The target is a NodB homology domain-containing protein from Sordariomycetes fungi. Its binding site is almost entirely helical, with nonpolar side chains set among charged ones. The binder is a 119-residue nanobody, numbered sequentially along its chain.

Target sequence: MDNLGEAQDVNKGLWPADQPIGSHYSVKEQLPRMLRMLARHNIKGTYFCESWSLSVYPGAVRDLQDQGHEVAWHGYQHESWGGLSAEDERANFDKSFEAARQSELGVKQGITILPFEWKTVDAFYYMEKFSAIRQSHGETAAPLSPSDFESYLLAKIDEVIASRGYISILFHPFLQTSEEKLAVMETILGRLSRDPTIWCAPCGEVASWVATHPSAFA

Starting nanobody: QVQLVESGGGLVQPGGSLRLSCAASGSISDALYVGWYRQAPGEQRESVASMLSSDIIFYADSVKGRFTISRDNAKNTVALQMNSLKPEDTAVYYCHAHLLRGTRVLDYWGQGTQVTVSS

This is the structural model for those sequences.
């Protein structure tokens, strides 16, 4: 899970003037729904957010941790952020996100690398701003449907099981706003939880396993 | 194989109530999704109400506050309580379920039941 809260919306003028900071729908409405789904399927995940969003939502952080989820900062590397603007921190996140996507699974220079694929990320399908990335992956410039995302994920999970491989799946709470989008997440969690050959774990736990099994990636 | 059979449709006056029931021939307790769709003549089939296996419930805006979805896993039934019915609610109502069988998501649809709201 990856979420920006108010910081990005405020900087872009998208935050409603009549709503207080600390009331963002992605944290107050969507995150509890996603946590209920994770609990239903007994799956633990990682919640990525910006450092000041963590300080604004201490109750949400506590709830995540109490339920056994990992809370992490920018780029899967737990980097400390200096006094940068929200836009500069987002730009740094986007750079780290792309670097992690292009890397292979394994340990490199003492840093454990957990790569991702763009097509296992809900934002690739749902957000207008990813039009160029969609086209570079052989898709249309326009946003894709929730059913397109579900179909790809189910096929990819089958492929990863057959190859005994790795997959990273990313849902953004601020995108999980409709029945169809939440149904995709419910379906994927059901697929993962009902197969005992699949190990689902938070990013930190997977990274620790990879760090202690370097010969599995020779 | 699961079969879905709807019942409880009929003719009702505006402001009246109906309760639709969907009986499943197999277990739906582990269905990822159960729901009700409707289709009026010349229109596309639209979602009316649905329930995820996590008990997250959705309603179309046109039926919020008037319709209630529920399920009874012991009886393998899904119900739609329809109150304050309007002529615009006139449609064929379909029961729908998504089940996961191995690596496949399977869609099951009922045959439909007619609801007519007319004075």
């Amino acid at each position: 899970m990856d979420n920006l809260g108010e910081a990005q919306d405020v900087n872009k003028g998208l935050w409603p003037a009549d709503q207080p900071i600390g009331s963002h729908y992605s944290v107050k409405e969507q995150l509890p729904r996603m946590l209920r789904m994770l609990a239903r399927h007994n799956i633990k995940g990682t919640y990525f957010c910006e450092s000041w969003s963590l300080s604004v939502y201490p109750g949400a952080v506590r709830d995540l941790q109490d339920q056994g989820h990992e809370v992490a900062w920018h780029g899967y590397q737990h980097e400390s952020w200096g006094g940068l603007s929200a836009e500069d921190e987002r730009a740094n996140f986007d750079k780290s996100f792309e670097a992690a996507r292009q890397s292979e699974l394994g340990v490199k220079q003492g840093i454990t690398i957990l790569p991702f694929e763009w097509k296992t990320v809900d934002a690739f399908y749902y957000m207008e701003k990813f039009s160029a990335i969609r086209q570079s992956h052989g898709e249309t410039a326009a946003p894709l449907s929730p059913s397109d995302f579900e179909s790809y994920l189910l096929a990819k999970i089958d492929e990863v099981i057959a190859s005994r491989g790795y997959i990273s799946i990313l849902f953004h709470p601020f995108l999980q706003t409709s029945e169809e989008k939440l149904a995709v997440m419910e379906t994927i969690l059901g697929r993962l939880s009902r197969d005992p050959t699949i190990w689902c774990a938070p990013c930190g736990e997977v990274a620790s396993w990879v760090a202690t099994h370097p010969s599995a990636f020779a | 194989q699961v079969q879905l059979v709807e019942s409880g449709g009929g003719l009702v006056q505006p402001g009246g109530s109906l309760r639709l029931s969907c009986a499943a021939s197999g277990s739906i307790s582990d269905a990822l999704y159960v729901g009700w769709y409707r289709q009026a003549p010349g229109e596309q089939r639209e979602s009316v109400a649905s329930m995820l296996s996590s008990d997250i419930i959705f309603y179309a805006d046109s039926v919020k506050g008037r319709f209630t979805i529920s399920r009874d896993n012991a009886k393998n039934t899904v119900a739609l309580q329809m109150n304050s019915l309007k002529p615009e609610d006139t449609a064929v109502y379909y029961c729908h379920a998504h089940l996961l069988r191995g690596t496949r998501v399977l869609d099951y649809w009922g045959q439909g039941t007619q609801v007519t709201v007319s004075s």

At the outset, the binder's CDR2 loop lies against target Met37, Leu182, Ala183 and Glu186, while CDR1 and CDR3 reach target Thr187 and Arg194. All structures and binding effects here come from computation, not experiment. Each design is compared with the parent sequence, the best one up to that point.

The first design combines L52Y and I56M in CDR2 with G102Q in CDR3, and is expected to weaken binding greatly. In the parent, binder Leu52 rests on target Leu182, Ala183 and Glu186, and Ile56 on target Arg33, Arg36 and Met37, while Gly102 makes no lasting contact. The variant cannot be placed reliably, and no single substitution can be blamed.

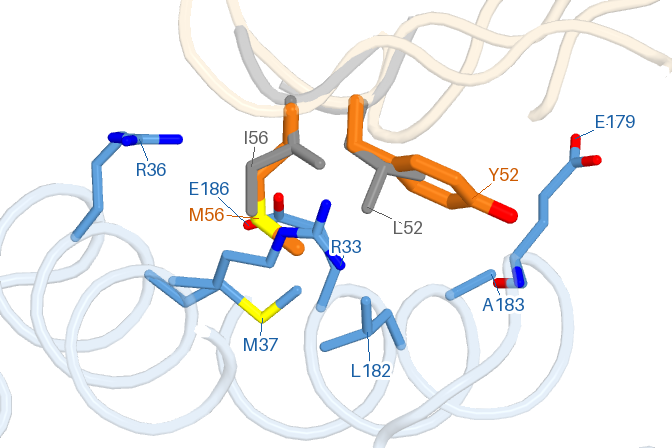
L52Y and I56M overlaid on the parent's pose near target Met37, Leu182 and Glu186, with old side chains gray, new ones orange and target residues blue. In every panel, a dashed line is a polar contact in that particular model; the description keeps to bonds found in a majority of the models.

For L52I, the predicted direction of binding is downward, and the binding geometry becomes uncertain. Isoleucine is as large as leucine but branches nearer the backbone, so the surface around target Leu182 and Ala183 may select for shape as well as nonpolar character.

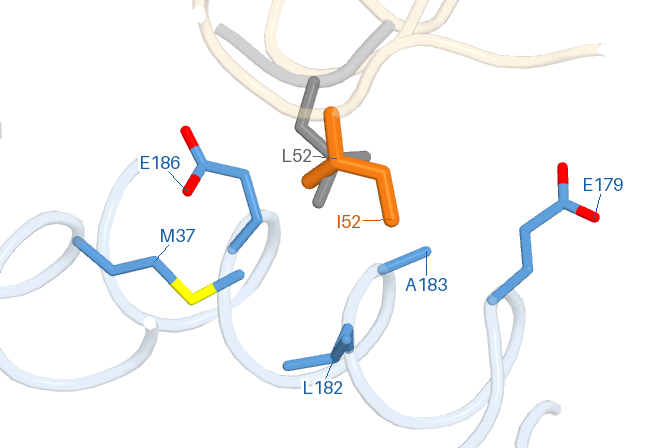
L52I beside target Leu182, Ala183 and Glu186.

The I56P variant's modelled engagement with the target fades sharply, leaving no dependable pose. Proline shortens the side chain that reached target Arg33, Arg36 and Met37 and restricts the backbone, and either change could unsettle CDR2.

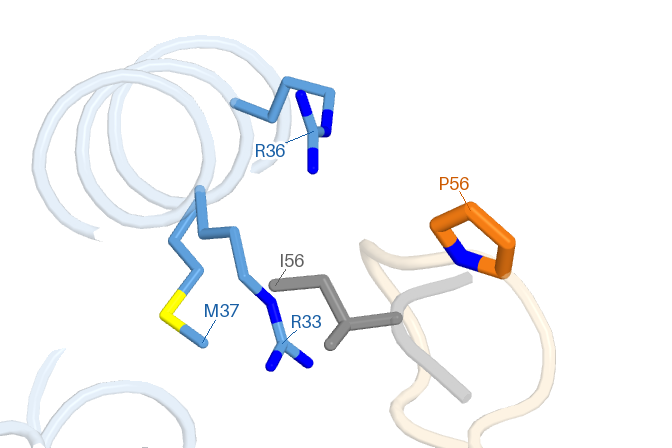
I56P beside target Arg33, Arg36 and Met37.

With L52A applied, predicted binding is greatly reduced, and the binder's position is unresolved. A lone methyl group presumably cannot cover target Leu182, Ala183 and Glu186 as leucine does.

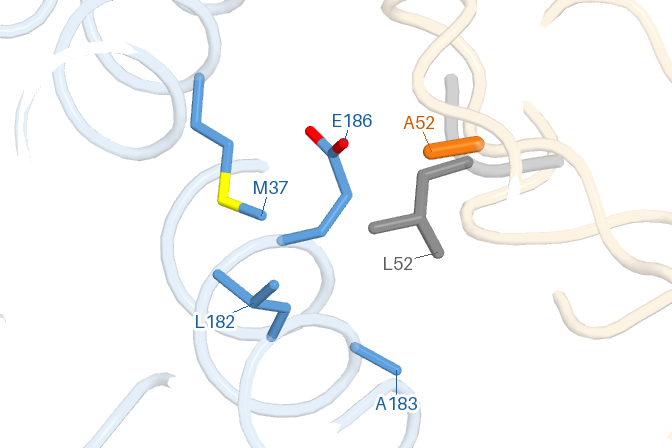
L52A overlaid on the parent's pose near target Leu182, Ala183 and Glu186.

The L32H variant is predicted to bind far less strongly. Binder Leu32, in CDR1, leans on target Thr187, whereas histidine yields no trustworthy arrangement. A flat, polar ring may be a poor replacement for that aliphatic contact.

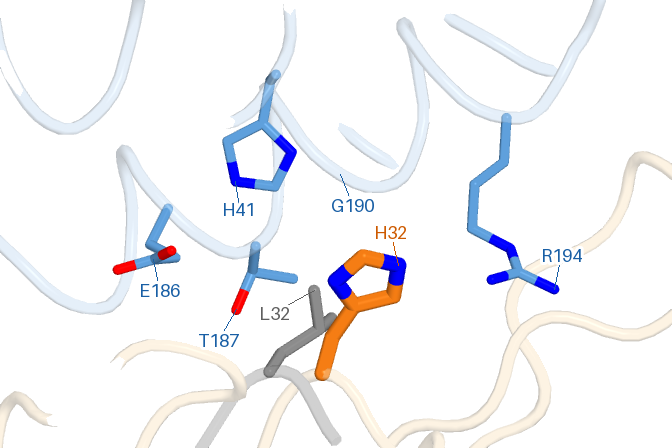
L32H beside target Thr187 and Gly190.

Carrying F58Y, the nanobody is computed to be a much weaker binder than its parent, with no settled pose. Binder Phe58, in CDR2, lies against target Glu179 and Leu182. Tyrosine adds only a hydroxyl, which perhaps lacks room or a hydrogen-bond partner there.

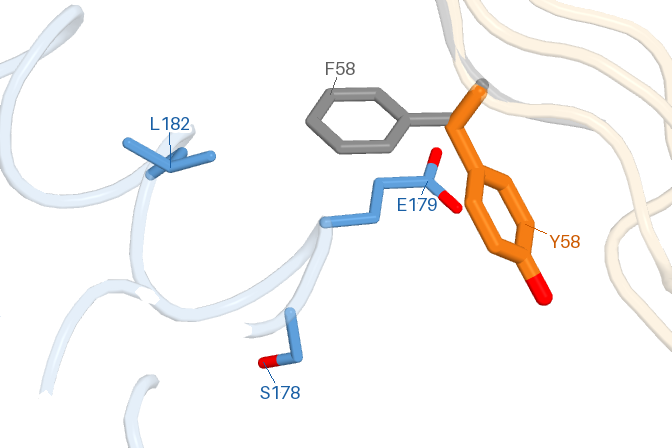
F58Y overlaid on the parent's pose near target Glu179 and Leu182.

S53A, in CDR2, is expected to improve binding. The backbone hydrogen bond to target Arg40 survives, while serine's hydrogen bond to target Glu186 gives way to nonpolar contact with the same residue. An interfacial hydroxyl must shed water, and this one may not repay that cost. This design becomes the parent sequence.

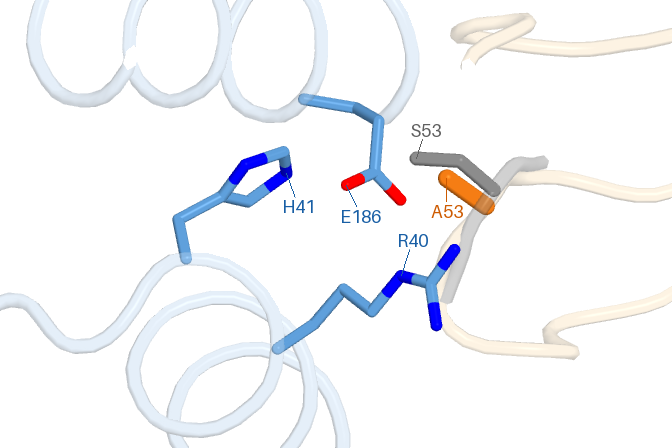
S53A beside target Arg40 and Glu186.

For V105I, in CDR3, predicted binding moves downward. In the current parent, binder Val105 touches target Leu154; isoleucine keeps that contact and also reaches target Thr187. The contacts do not explain the decline.

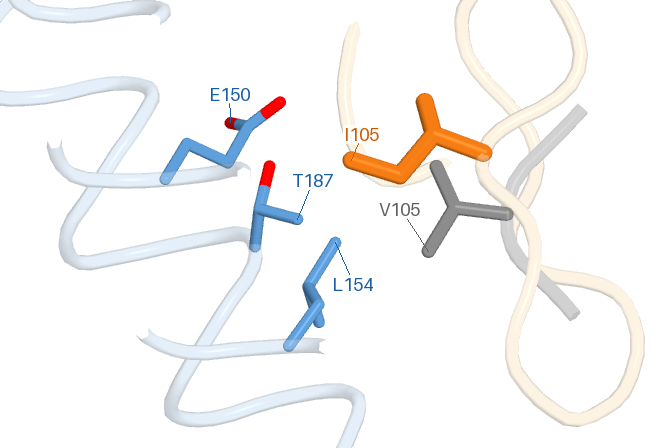
V105I beside target Leu154 and Thr187.

With Y33R in CDR1, modelled engagement with the target intensifies. Both the parent's tyrosine and the new arginine sit against target Ala183, so the contacts offer no explanation, although a positive charge plausibly suits the nearby target Glu179. Y33R joins S53A in the parent sequence.

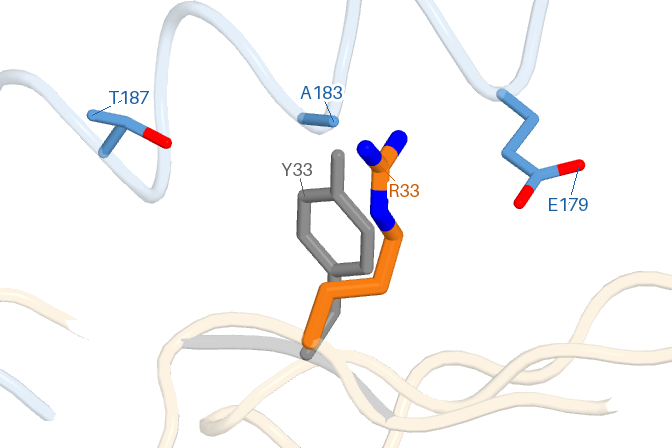
Y33R beside target Glu179 and Ala183.

With S29E, F58R and V105M applied together, predicted binding is greatly reduced. In the parent, binder Ser29, in CDR1, grazes target Arg40, Phe58 meets target Glu179 and Leu182, and Val105 meets target Leu154. Losing the aromatic ring could matter, but there is no reliable structure and the three effects cannot be separated.

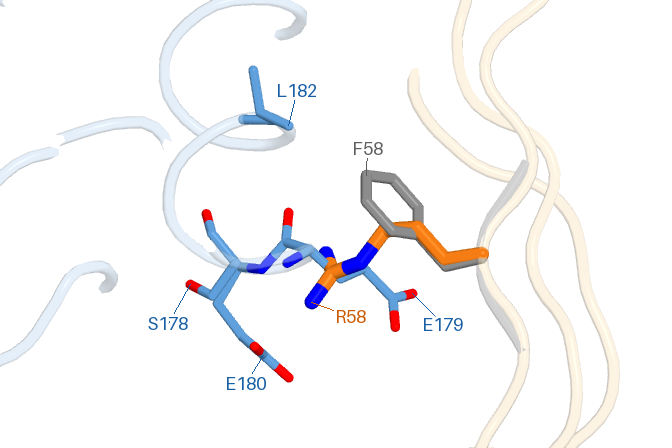
F58R overlaid on the parent's pose near target Glu179 and Leu182.

The L52Y variant, now a single substitution, is predicted to bind far less strongly. Tyrosine keeps target Ala183 and Glu186, reaches target Met37 and hydrogen-bonds to the backbone of target Glu179. However, it loses target Leu182, and neighbouring binder Ala53 no longer rests on Glu186. The larger ring seems to disturb a close fit that the new hydrogen bond cannot make up for.

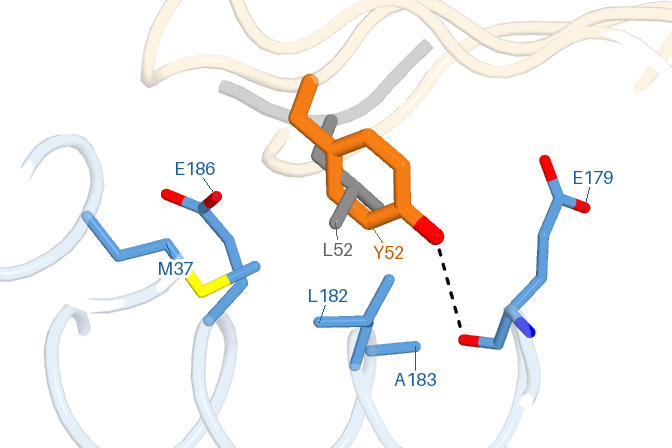
L52Y beside target Met37, Glu179, Leu182 and Glu186.

Carrying V105I, this time alongside Y33R, the nanobody is computed to bind about as well as its parent. Isoleucine again adds target Thr187 to the Leu154 contact without benefit, so valine stays. A substitution's effect can evidently depend on its background.

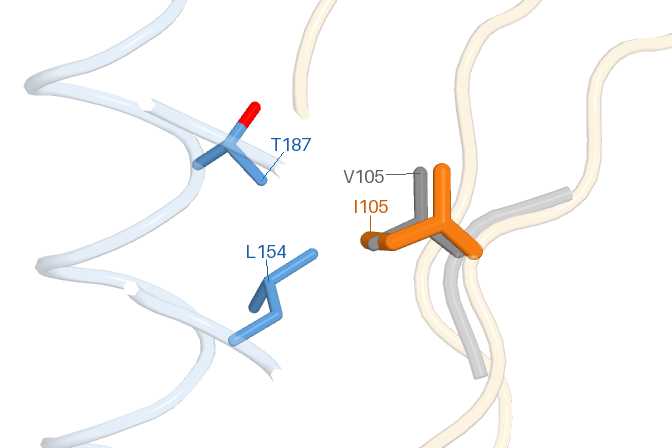
V105I beside target Leu154 and Thr187.

S29R is expected to leave binding roughly as it is. A glancing contact with target Arg40 becomes a backbone hydrogen bond, and binder Asp30 gains a salt bridge to the same arginine. Exposed polar bonds compete with water, which may be why these add little. The parent is retained.

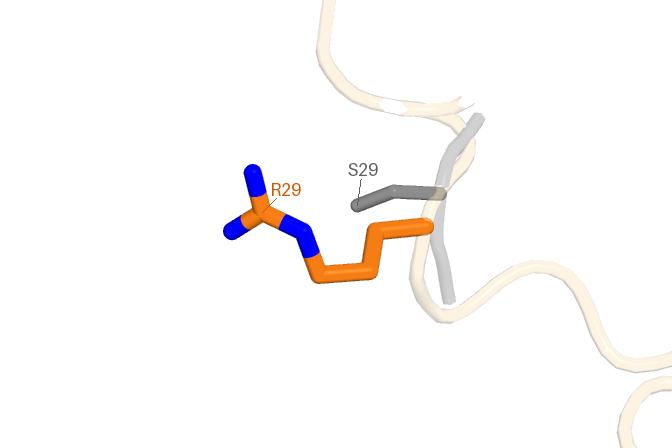
Close-up of S29R, with no target residue near enough to be drawn.

For S29N, I56F and F58L together, the predicted direction is steeply downward, and no credible pose emerges. Beyond altering the light touch on target Arg40, this design puts a ring where binder Ile56 meets target Arg33 and Met37, and removes one beside target Leu182. Both positions stay hydrophobic, so shape may matter, though the individual effects are unknown.

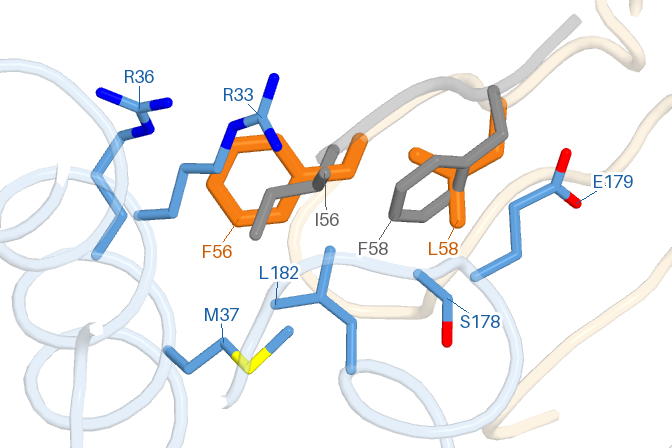
I56F and F58L beside target Arg33, Met37, Glu179 and Leu182.

With L32W, S50T and F58M, modelled engagement fades markedly, and the binder's placement is unclear. Three contacts are altered at once: binder Leu32 on target Thr187, the hydrogen bond from binder Ser50 in CDR2 to target Glu179, and binder Phe58 on target Glu179 and Leu182. Crowding from tryptophan is only one possible cause.

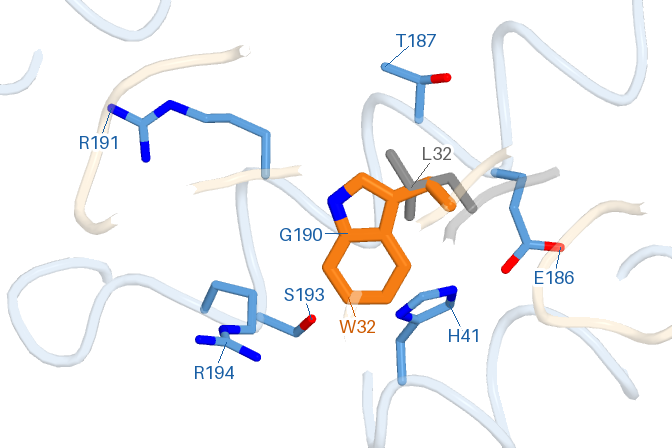
L32W beside target Thr187, Gly190 and Arg194.

With H98R, T103S and V105I applied in CDR3, predicted binding is enhanced. Binder position 98 trades a hydrogen bond to target Thr187 for a salt bridge with target Glu150. Position 103, formerly against target Arg191, now only brushes it and Asp158, while position 105 shifts from target Leu154 to Thr187. The salt bridge is an attractive explanation, since V105I alone did not help, but no variant isolates it. All three substitutions enter the parent sequence.

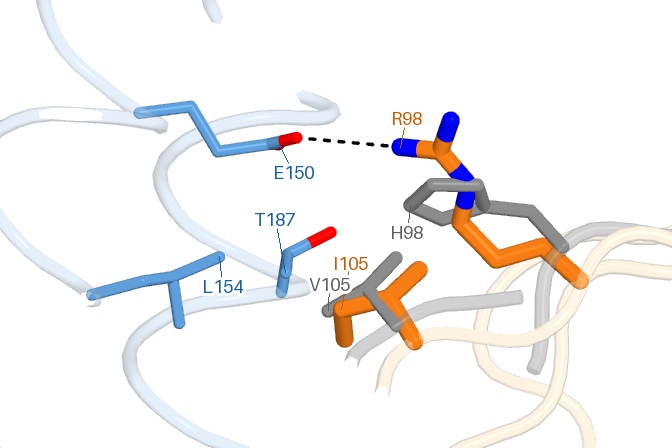
H98R and V105I beside target Glu150, Leu154 and Thr187.

The variant with D30R, A53P and I56K is predicted to bind far less strongly and has no well-defined pose. In the parent, the backbones of binder Asp30 and Ala53 hydrogen-bond to target Arg194 and Arg40, respectively, and Ile56 touches target Arg33 and Met37. The new positive charges may be repelled by these arginines, and proline may distort CDR2, but the causes remain entangled.

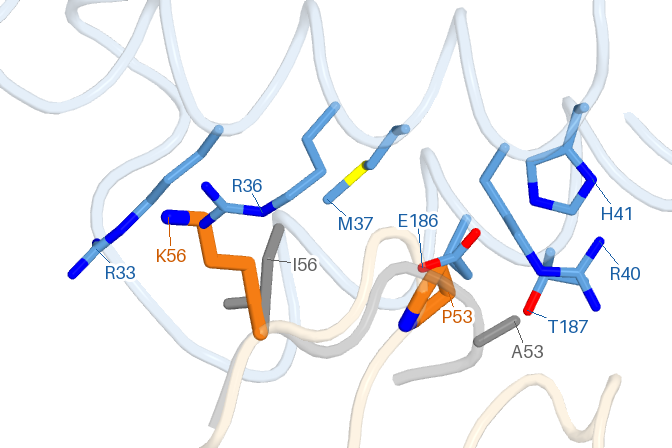
A53P and I56K overlaid on the parent's pose near target Arg33, Met37, Arg40 and Glu186.

Carrying I28L in CDR1, the nanobody is computed to be much the same binder as its parent. Neither side chain makes sustained contact with the target, which fits the lack of effect, and the substitution is not kept.

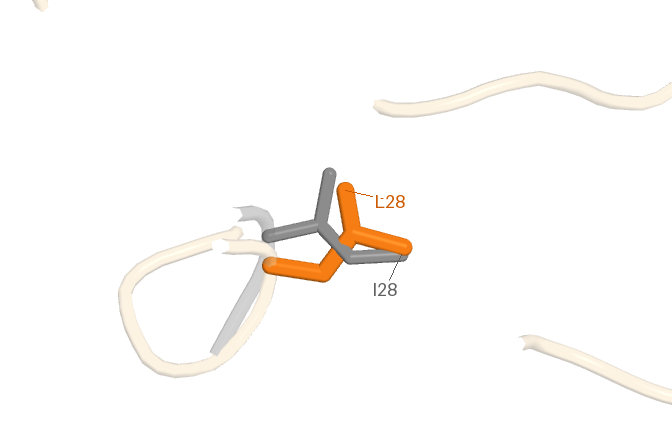
Close-up of I28L, with no target residue near enough to be drawn.

The best design overall therefore carries Y33R, S53A, H98R, T103S and V105I. It is predicted to bind far better than the starting nanobody, and its interface is modelled with confidence. In this complex, binder Arg33 forms salt bridges with target Glu179 and Glu180.

Final nanobody: QVQLVESGGGLVQPGGSLRLSCAASGSISDALRVGWYRQAPGEQRESVASMLASDIIFYADSVKGRFTISRDNAKNTVALQMNSLKPEDTAVYYCHARLLRGSRILDYWGQGTQVTVSS

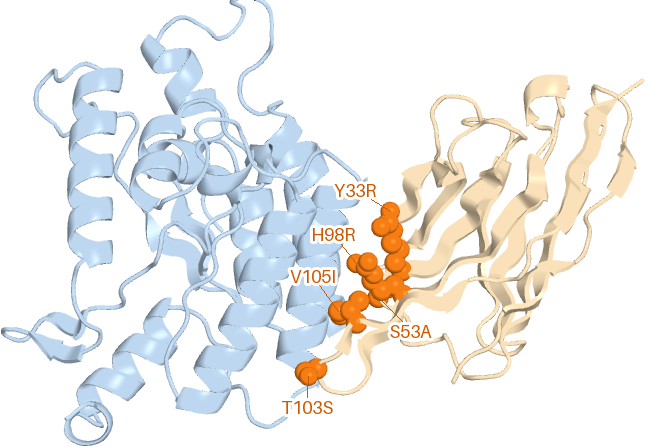
The final complex, with the target pale blue, the binder pale orange and the substituted side chains shown as orange spheres.

For this target, the predictions favor a closely fitted nonpolar core: binder Leu52 on target Leu182, Ala183 and Glu186, Ile56 on target Arg33 and Met37, Phe58 on target Glu179 and Leu182, and Leu32 on target Thr187. Binder position 53 does better with alanine than serine. The best model also retains hydrogen bonds from binder Ser50 to target Glu179 and Ser54 to target Glu186, and keeps binder Leu100 against target Arg191 and Arg194, though none of these is tested alone.

Around that core, the predictions favor arginine facing the target's glutamates, at binder position 33 and, less certainly, 98. They show little to gain from the single substitutions tried at binder positions 28, 29 and 105. They argue against shrinking, enlarging or rebranching Leu52, placing proline at 56, and adding polarity at 32 or 58, even when the replacement looks conservative.